User: The target is prefoldin subunit beta from Candidatus Aenigmatarchaeota archaeon.

Target sequence: MMTDQEQAQLVGQAQSYQQQMQNFMVQKETLNMQLMEVKKAIEDLEGTNDAEVYKISGPLLIKTKQADAQKELKEKQELLEARVKNIDKKETQIKEKIEEIREKLTKGSGASAG

Starting antibody Fv, numbered sequentially along each chain: VH: QVQLVQSGAEVKKPGSSVKVSCKASGGSFSRDLISWVRQAPGQGLEWMGWIIPILGMTNYAQKFQGRVIITADESSNTAYMELNSLKSEDTAVYYCAKGGQYSAGILKPPYGGALYIWGQGTMVTVSS VL: DIVLTQTPLSLPVSLGDQASISCRSSQSLLDSDGNNYLHWYLQKPGQSPKLLIYKASNRLSGVPDRFSGSGSGTDFTLKISRVEAEDLGVYFCSQSLSPSTLTFGAGTKLELK

Backbone model:
């Protein structure tokens, strides 16, 4: 039989994990938006016959070789994909911890104070 | 097939301001380079400046520096050109036109940076 | 600024004539990528300009093959092999060597004799 203090600690832990999950979901959404932008830029460069494009750096337009811009964007794509994969792993781990707490709360007491 | 639709004709007094709108339909223009070009009656074309709406990045022709303000509202898919301290020589048709494309820090100049889609034009008449 | 000088300013023709329009630039428009950043537009009466030729010699899709552009560096030519009524209007050259500034020629009016 779980004490009131033990039950409150488990509820607090679950709330903390749920907040972490929500933070990861926001981070992943941002990374996926960036990834979509990089993929679009790579696709646009593959469709151009121009040897040079303009890189935007603050207020400046810098003429850059198409091949160099494409290489830089592909490297950025790989980095963003690795970061998304890392977040997926963290989400899985947290989902498992939330399920463990839910099982403990269900077995020890059905107090769904909703 | 993106189209650019501009606001209606305006009659203004010297010293006042005008704000012309340019709305894209059939697609988003937030990543496009949108230029403003004017044409006085019986005269040639004069480039005024451009904006890349998603960045809010602008570039103005030196002749209009300090008098022109180019803005965009992404939510309404609309660009604006405001010209201040109007004079009679500002009487012209004002066009918006589409040229470059922007993605992830790169401006790509399709058609070599030529203006390949034009709005219908907005007549602005400045008279006393 | 790069100045574009068009000649002639007015070109009277009969239908079926060949027409030739010149654009001269104050600076070379040939970029290190081997392309010339010079474009041609047609503005028909009461209409917005429309792009015809980009990067000196490339026709935009839907532009008839009677239009051809040529030239390099500072001297460029637009030719119409057989003028039709729909070709009448004002032709402008334009340069885009730098996206920071665009300039236009003064225009050439193609009109019936």
């Amino acid at each position: 039989m779980m004490t009131d203090q033990e039950q409150a600690q488990l509820v607090g832990q679950a709330q903390s994990y749920q907040q972490q999950m929500q933070n990861f979901m926001v981070q992943k959404e941002t990374l996926n938006m960036q990834l979509m932008e990089v993929k679009k830029a790579i696709e646009d460069l593959e469709g151009t016959n121009d040897a040079e494009v303009y890189k935007i750096s603050g207020p400046l337009l810098i003429k850059t070789k198409q091949a160099d811009a494409q290489k830089e964007l592909k490297e950025k794509q790989e980095l963003l994909e690795a970061r998304v994969k890392n977040i997926d792993k963290k989400e899985t781990q947290i989902k498992e911890k939330i399920e463990e707490i839910r099982e403990k709360l269900t077995k020890g007491s059905g107090a769904s104070a909703g | 097939q993106v189209q650019l639709v501009q606001s209606g004709a305006e009659v203004k007094k010297p010293g006042s301001s005008v704000k012309v709108s340019c709305k894209a339909s059939g697609g988003s223009f937030s990543r496009d380079l949108i230029s403003w070009v004017r044409q006085a009656p019986g005269q040639g074309l004069e480039w005024m400046g451009w904006i890349i709406p998603i960045l809010g990045m602008t570039n103005y022709a030196q002749k209009f520096q300090g008098r022109v303000i180019i803005t965009a509202d992404e939510s309404s898919n609309t660009a604006y050109m405001e010209l201040n301290s109007l004079k009679s020589e500002d009487t012209a048709v004002y066009y918006c036109a589409k040229g470059g494309q922007y993605s992830a820090g790169i401006l790509k100049p399709p058609y070599g940076g030529a203006l390949y889609i034009w709005g219908q034009g907005t007549m602005v008449t400045v008279s006393s | 600024d790069i100045v574009l000088t068009q000649t002639p300013l007015s070109l009277p023709v009969s239908l079926g004539d060949q027409a030739s329009i010149s654009c001269r630039s104050s600076q070379s428009l040939l970029d290190s990528d081997g392309n010339n950043y010079l474009h041609w537009y047609l503005q028909k009466p009461g209409q917005s300009p429309k792009l015809l030729i980009y990067k000196a010699s490339n026709r935009l899709s839907g532009v008839p093959d009677r239009f051809s552009g040529s030239g390099s560096g500072t001297d460029f030519t637009l030719k119409i092999s057989r003028v039709e009524a729909e070709d009448l209007g004002v032709y402008f050259c334009s340069q885009s060597l730098s996206p920071s500034t665009l300039t236009f020629g003064a225009g050439t009016k193609l009109e019936l004799k």

None of these binders has been made or assayed, so all structures and binding effects are predictions.

What happens in the first trial, with heavy-chain R31P and light-chain L97Y?

Advisor: Predicted affinity falls, so the starting design remains the parent, the best design so far. In it, heavy-chain R31 forms a salt bridge with target E37, and the backbone of light-chain L97 hydrogen-bonds to target Y54. The variant cannot be placed reliably. Proline may distort its loop, or tyrosine may fit poorly, but their effects cannot be separated.

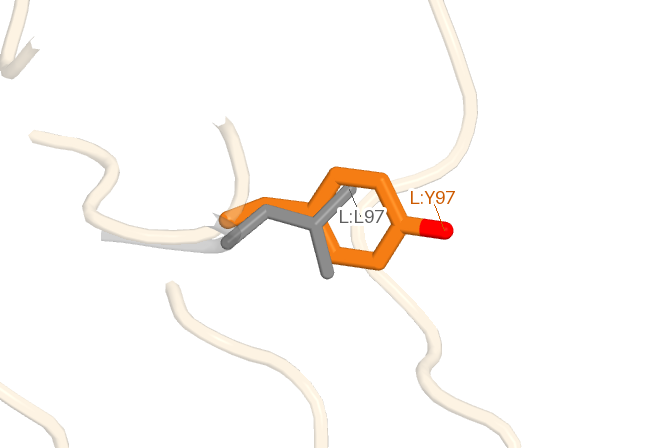
Light-chain L97Y is overlaid on the parent's pose, old side chain gray and new orange, with no target residue (blue in other close-ups) near enough to draw. Here and below, any dashes link polar atoms that lie close in one sampled model; the text follows the consensus of the predictions, so the two can differ.

User: What about heavy-chain Y102R and S103I with light-chain N35D?

Advisor: Predicted affinity falls sharply, and the parent stays. Heavy-chain Y102 originally rests against target I56 and heavy-chain S103 against target A41, while light-chain N35 has no consistent partner. The new contacts are uncertain, though a charge beside isoleucine or extra bulk against the target helix could be unfavorable.

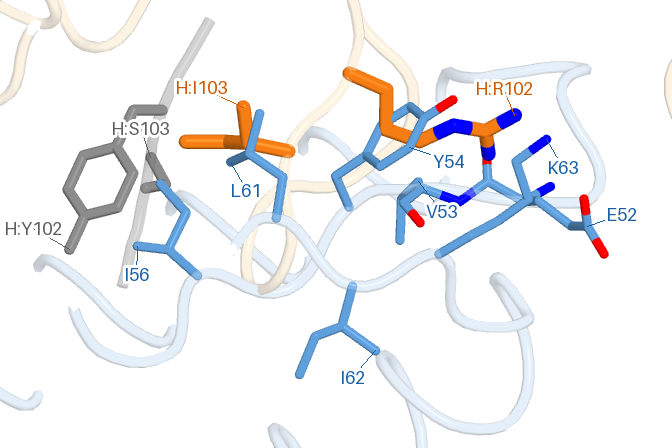
Heavy-chain S103I and Y102R are overlaid on the parent's pose, with target residues including Y54, I56 and L61.

User: And light-chain S96Y with S100Y?

Advisor: Predicted affinity rises, and both substitutions enter the parent. Neither serine had a steady target contact. Light-chain Y100 now lies against target L61 and hydrogen-bonds to its backbone, a pairing suited to tyrosine's nonpolar ring and polar hydroxyl. Light-chain Y96 still has no regular partner. Elsewhere, heavy-chain L107 shifts its packing from target L61 to Y54, and light-chain L97 loses its hydrogen bond. Light-chain Y100 looks useful, but this trial does not isolate it.

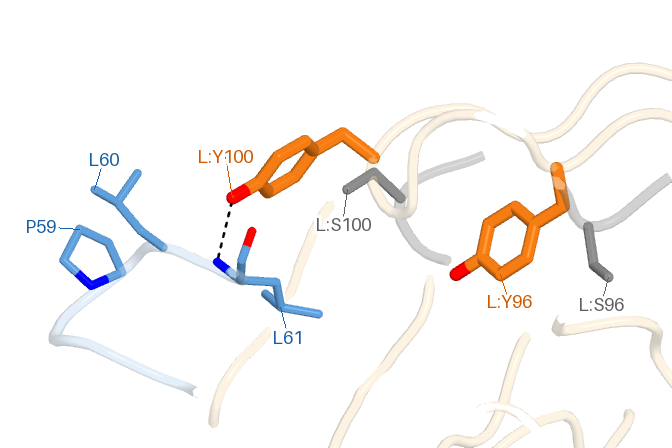
Light-chain S100Y and S96Y appear with target P59, L60 and L61.

User: How do heavy-chain L107S and Y111F fare?

Advisor: They bring a large fall in predicted affinity and are dropped. In the parent, heavy-chain L107 pairs backbone to backbone with target Y54 and also packs against it, while heavy-chain Y111 only grazes target D50. No dependable pose emerges. Serine could keep the backbone bond, so lost hydrophobic packing is one plausible cause.

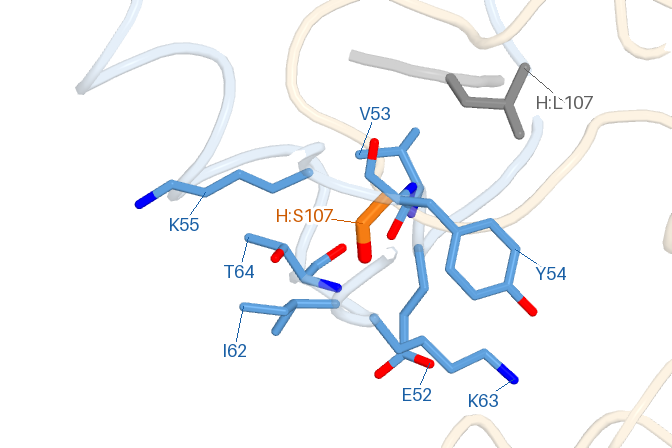
Heavy-chain L107S is superimposed on the parent's pose, with target residues including V53, Y54 and K55.

User: What about heavy-chain L107R and P109T with light-chain Y100R?

Advisor: Predicted affinity falls steeply, leaving the parent unchanged. Heavy-chain L107 and P109 both lean on target Y54, the proline also meets target V53, and light-chain Y100 holds target L61. The variant's placement is unresolved, but two arginines probably suit this largely nonpolar surface poorly.

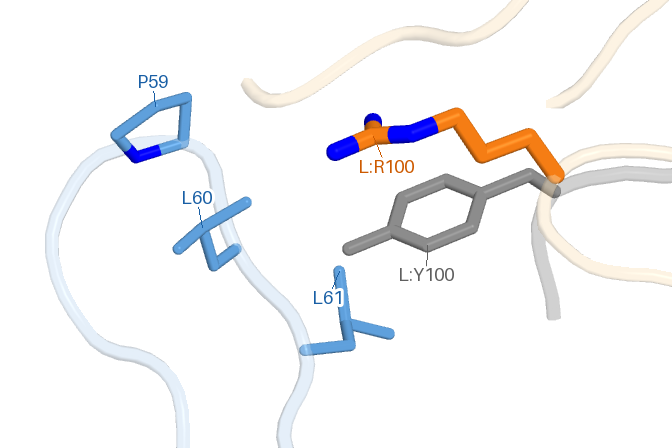
Light-chain Y100R is laid onto the parent's pose beside target P59, L60 and L61.

User: What follows from heavy-chain S103T, K108T and Y111A?

Advisor: Predicted affinity falls far below the parent's, so none is kept. Heavy-chain S103 sits against target A41, heavy-chain K108 brushes target D44, L45, T48 and V53, and heavy-chain Y111 skims target D50. With no trustworthy pose for the variant, these mostly light contacts do not explain so large a loss.

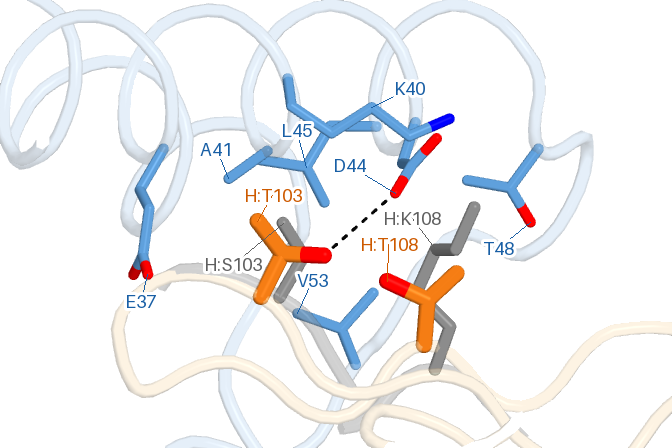
Heavy-chain S103T and K108T are shown with target residues including A41, D44 and T48.

User: And heavy-chain P109N alone?

Advisor: This raises predicted affinity and becomes the parent. Proline packed against target V53 and Y54. Asparagine keeps the latter contact and adds a backbone-to-backbone hydrogen bond with target E52. Replacing proline frees the backbone and supplies an amide hydrogen, which may help the loop pair further along the target strand. Heavy-chain G112 and light-chain Y37 also gain hydrogen bonds to target E52, and light-chain D31 no longer sits near that like charge, although some packing on target E52 and V53 is lost.

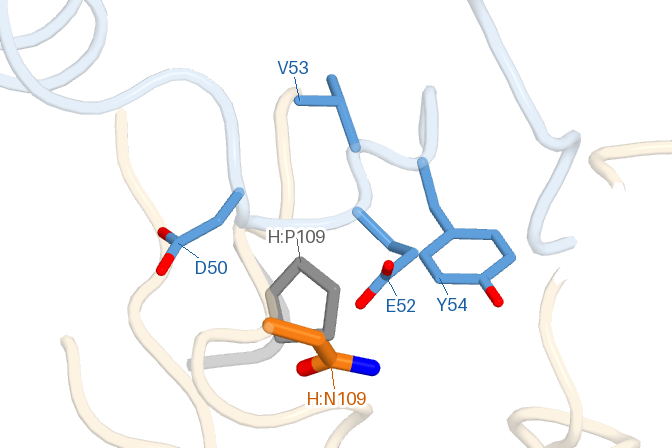
Heavy-chain P109N appears with target D50, E52, V53 and Y54.

User: What does the reversion light-chain Y96S do?

Advisor: Predicted affinity falls, so the parent keeps its tyrosine. Neither residue contacts the target steadily, but light-chain K55 loses its packing against target E52. Any benefit of the tyrosine in this parent is presumably indirect.

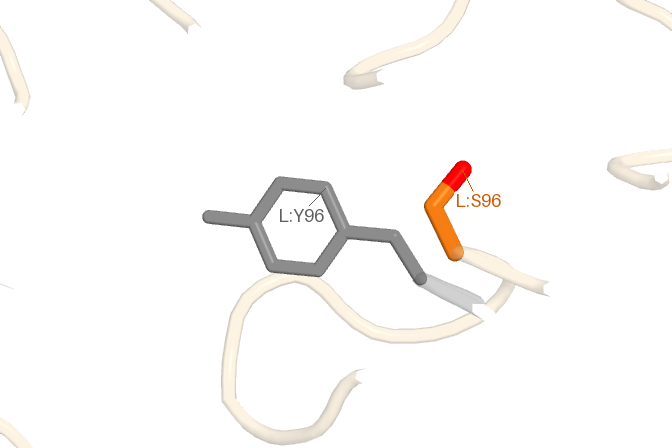
Light-chain Y96S is shown with no target residue close enough to draw.

User: How about heavy-chain S103H, L107G and N109I?

Advisor: There is a steep fall in predicted affinity, and the parent stands. Heavy-chain S103 contacts target A41, while heavy-chain L107 and N109 pair with the backbone of target Y54 and E52. The variant has no reliable placement. Glycine removes the side chain covering target Y54 and I56, a plausible cost, though the other substitutions may contribute.

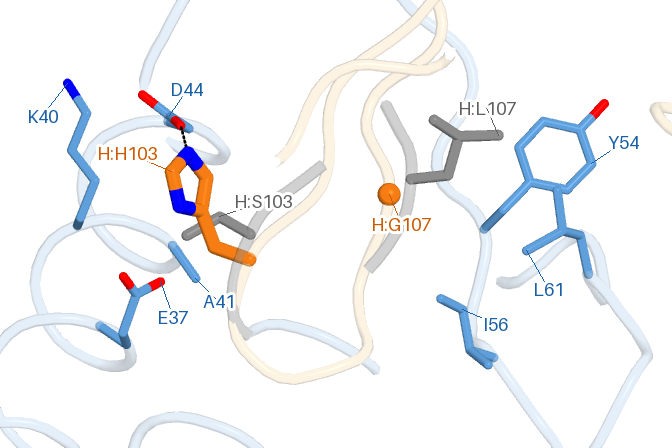
Heavy-chain L107G and S103H appear with target residues including A41, Y54 and I56.

User: What about light-chain Y54M and P99Q?

Advisor: Predicted affinity falls greatly, and neither carries forward. Light-chain Y54, a framework residue, only just reaches target D50, whereas light-chain P99 nestles against target Y54 and L61. The new arrangement is uncertain. Polar glutamine may replace proline's packing and rigidity poorly, but the framework change could matter too.

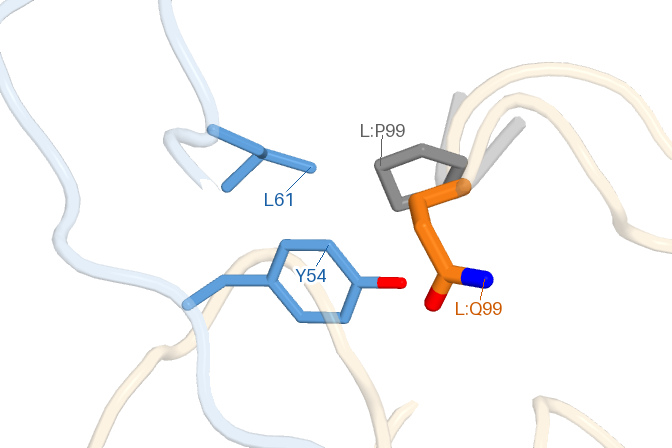
Light-chain P99Q is overlaid on the parent's pose beside target Y54 and L61.

User: And heavy-chain I106A?

Advisor: Predicted affinity falls sharply, so isoleucine stays. It packs against target K55 on the strand and L73 on a helix. The alanine variant yields no convincing pose, suggesting that a methyl group is too small to bridge the two.

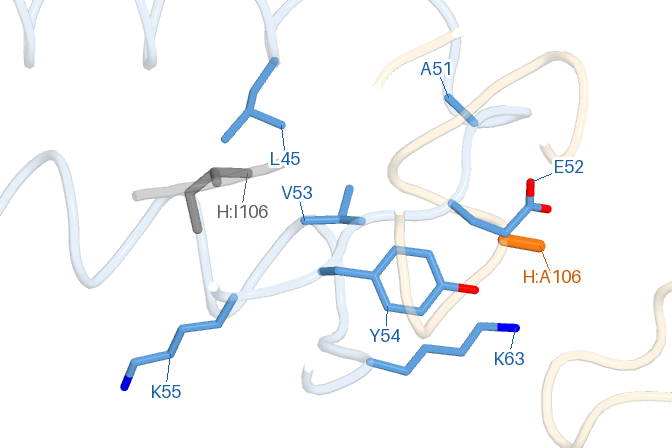
Heavy-chain I106A is laid onto the parent's pose, with target residues including L45, V53 and K55.

User: What happens with light-chain Y100G?

Advisor: Predicted affinity falls, and the parent is retained. Glycine loses both the packing and the hydrogen bond with target L61, and heavy-chain L107 stops packing against target Y54. This single substitution supports a contribution from light-chain Y100 itself.

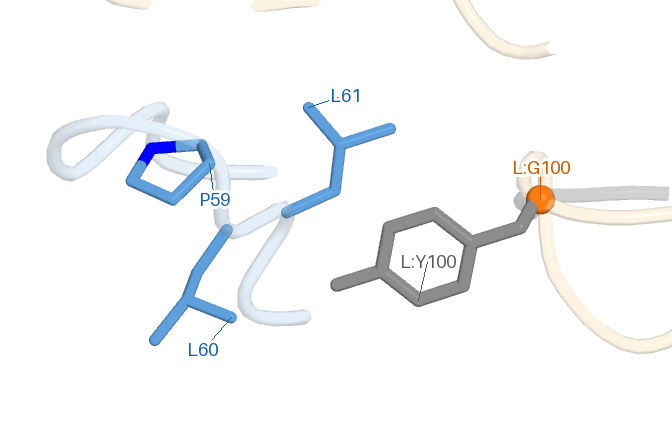
Light-chain Y100G is shown with target P59, L60 and L61.

User: How do heavy-chain R31N and K108S fare with light-chain Y96S?

Advisor: Predicted affinity rises, and all three pass into the parent. Heavy-chain N31 packs against target K40, replacing the salt bridge to target E37. Heavy-chain S108 gives up lysine's hydrogen bond to the target D44 backbone and its packing on target A51, leaving only glancing contacts. Light-chain S96 grazes target E52.

Elsewhere, heavy-chain Q101 gains packing on target D44, and heavy-chain S103 meets target K40 and hydrogen-bonds to the target E37 backbone. Heavy-chain G112 and light-chain Y37 lose their bonds to target E52, but light-chain D33 escapes that like charge. A closer fit to the helix may outweigh the losses. Since light-chain Y96S alone was unfavorable, the heavy-chain substitutions probably drive the gain, though neither is isolated.

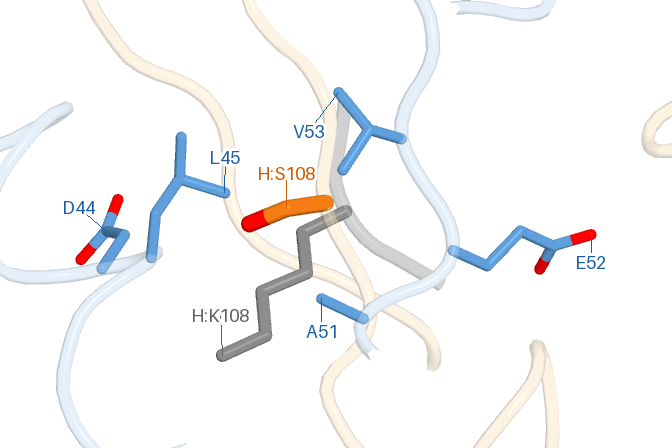
Heavy-chain K108S appears with target D44, L45, A51, E52 and V53.

User: What about heavy-chain A104L?

Advisor: Predicted affinity falls a long way, so alanine remains. Leucine keeps alanine's contacts with target E37 and V38 and also reaches target L73. However, heavy-chain N31 and S103 lose their packing on target K40, and the serine loses its bond to target E37. The extra bulk may push the loop away from the helix.

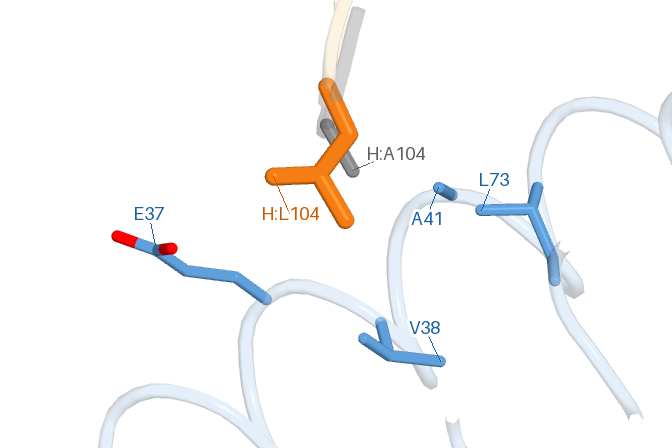
Heavy-chain A104L is shown with target E37, V38, A41 and L73.

User: And heavy-chain I52H?

Advisor: The fall in predicted affinity is large, and the parent holds. Heavy-chain I52 makes only faint contact with target I56, and the variant cannot be positioned with confidence. That contact does not explain the loss; histidine might disturb packing within the antibody.

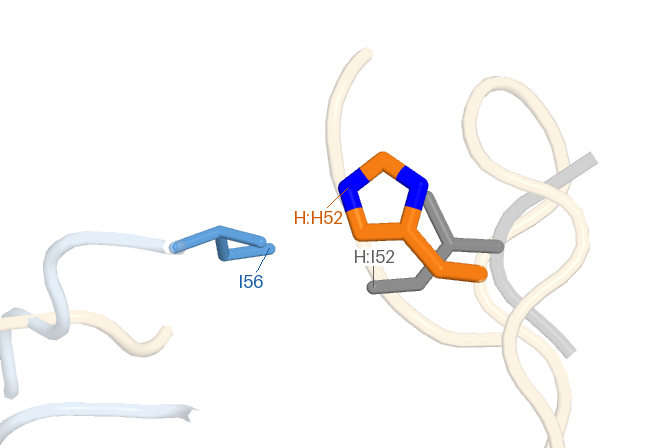
Heavy-chain I52H is overlaid on the parent's pose near target I56.

User: Which design is best overall?

Advisor: It carries heavy-chain R31N, K108S and P109N with light-chain S100Y, and light-chain position 96 is back to serine. Its predicted affinity is far above the starting design's, and its modelled interface is moderately confident.

Its sequence: VH: QVQLVQSGAEVKKPGSSVKVSCKASGGSFSNDLISWVRQAPGQGLEWMGWIIPILGMTNYAQKFQGRVIITADESSNTAYMELNSLKSEDTAVYYCAKGGQYSAGILSNPYGGALYIWGQGTMVTVSS VL: DIVLTQTPLSLPVSLGDQASISCRSSQSLLDSDGNNYLHWYLQKPGQSPKLLIYKASNRLSGVPDRFSGSGSGTDFTLKISRVEAEDLGVYFCSQSLSPYTLTFGAGTKLELK

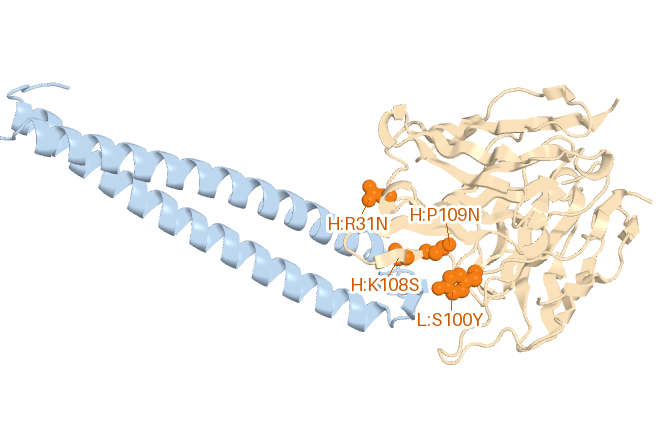
The whole final complex shows the target in pale blue and the binder in pale orange, with side chains that differ from the start as orange spheres.

User: What does this target want from a binder?

Advisor: The predictions favor a heavy-chain CDR3 that pairs with the target strand, with heavy-chain G105, L107 and N109 bonding backbone to backbone with target I56, Y54 and E52. Asparagine does better than proline at heavy-chain 109.

Around that pairing, they favor hydrophobic cover: heavy-chain I106 against target K55 and L73, heavy-chain L107 and light-chain P99 over target Y54 and L61, and heavy-chain Y102 on target I56. Tyrosine at light-chain 100 offers target L61 both packing and a hydrogen bond. Along the helix, the best design has small residues at heavy-chain 103, 104 and 108. Light-chain D31 and D33 form salt bridges with target K63, as light-chain K55 does with target D50, though no trial changes them.

The predictions argue against enlarging heavy-chain A104, shrinking heavy-chain I106, stripping light-chain Y100 of its side chain, or putting histidine at heavy-chain 52. Polar or charged replacements on the hydrophobic patch also look unfavorable, though that evidence comes from combined substitutions.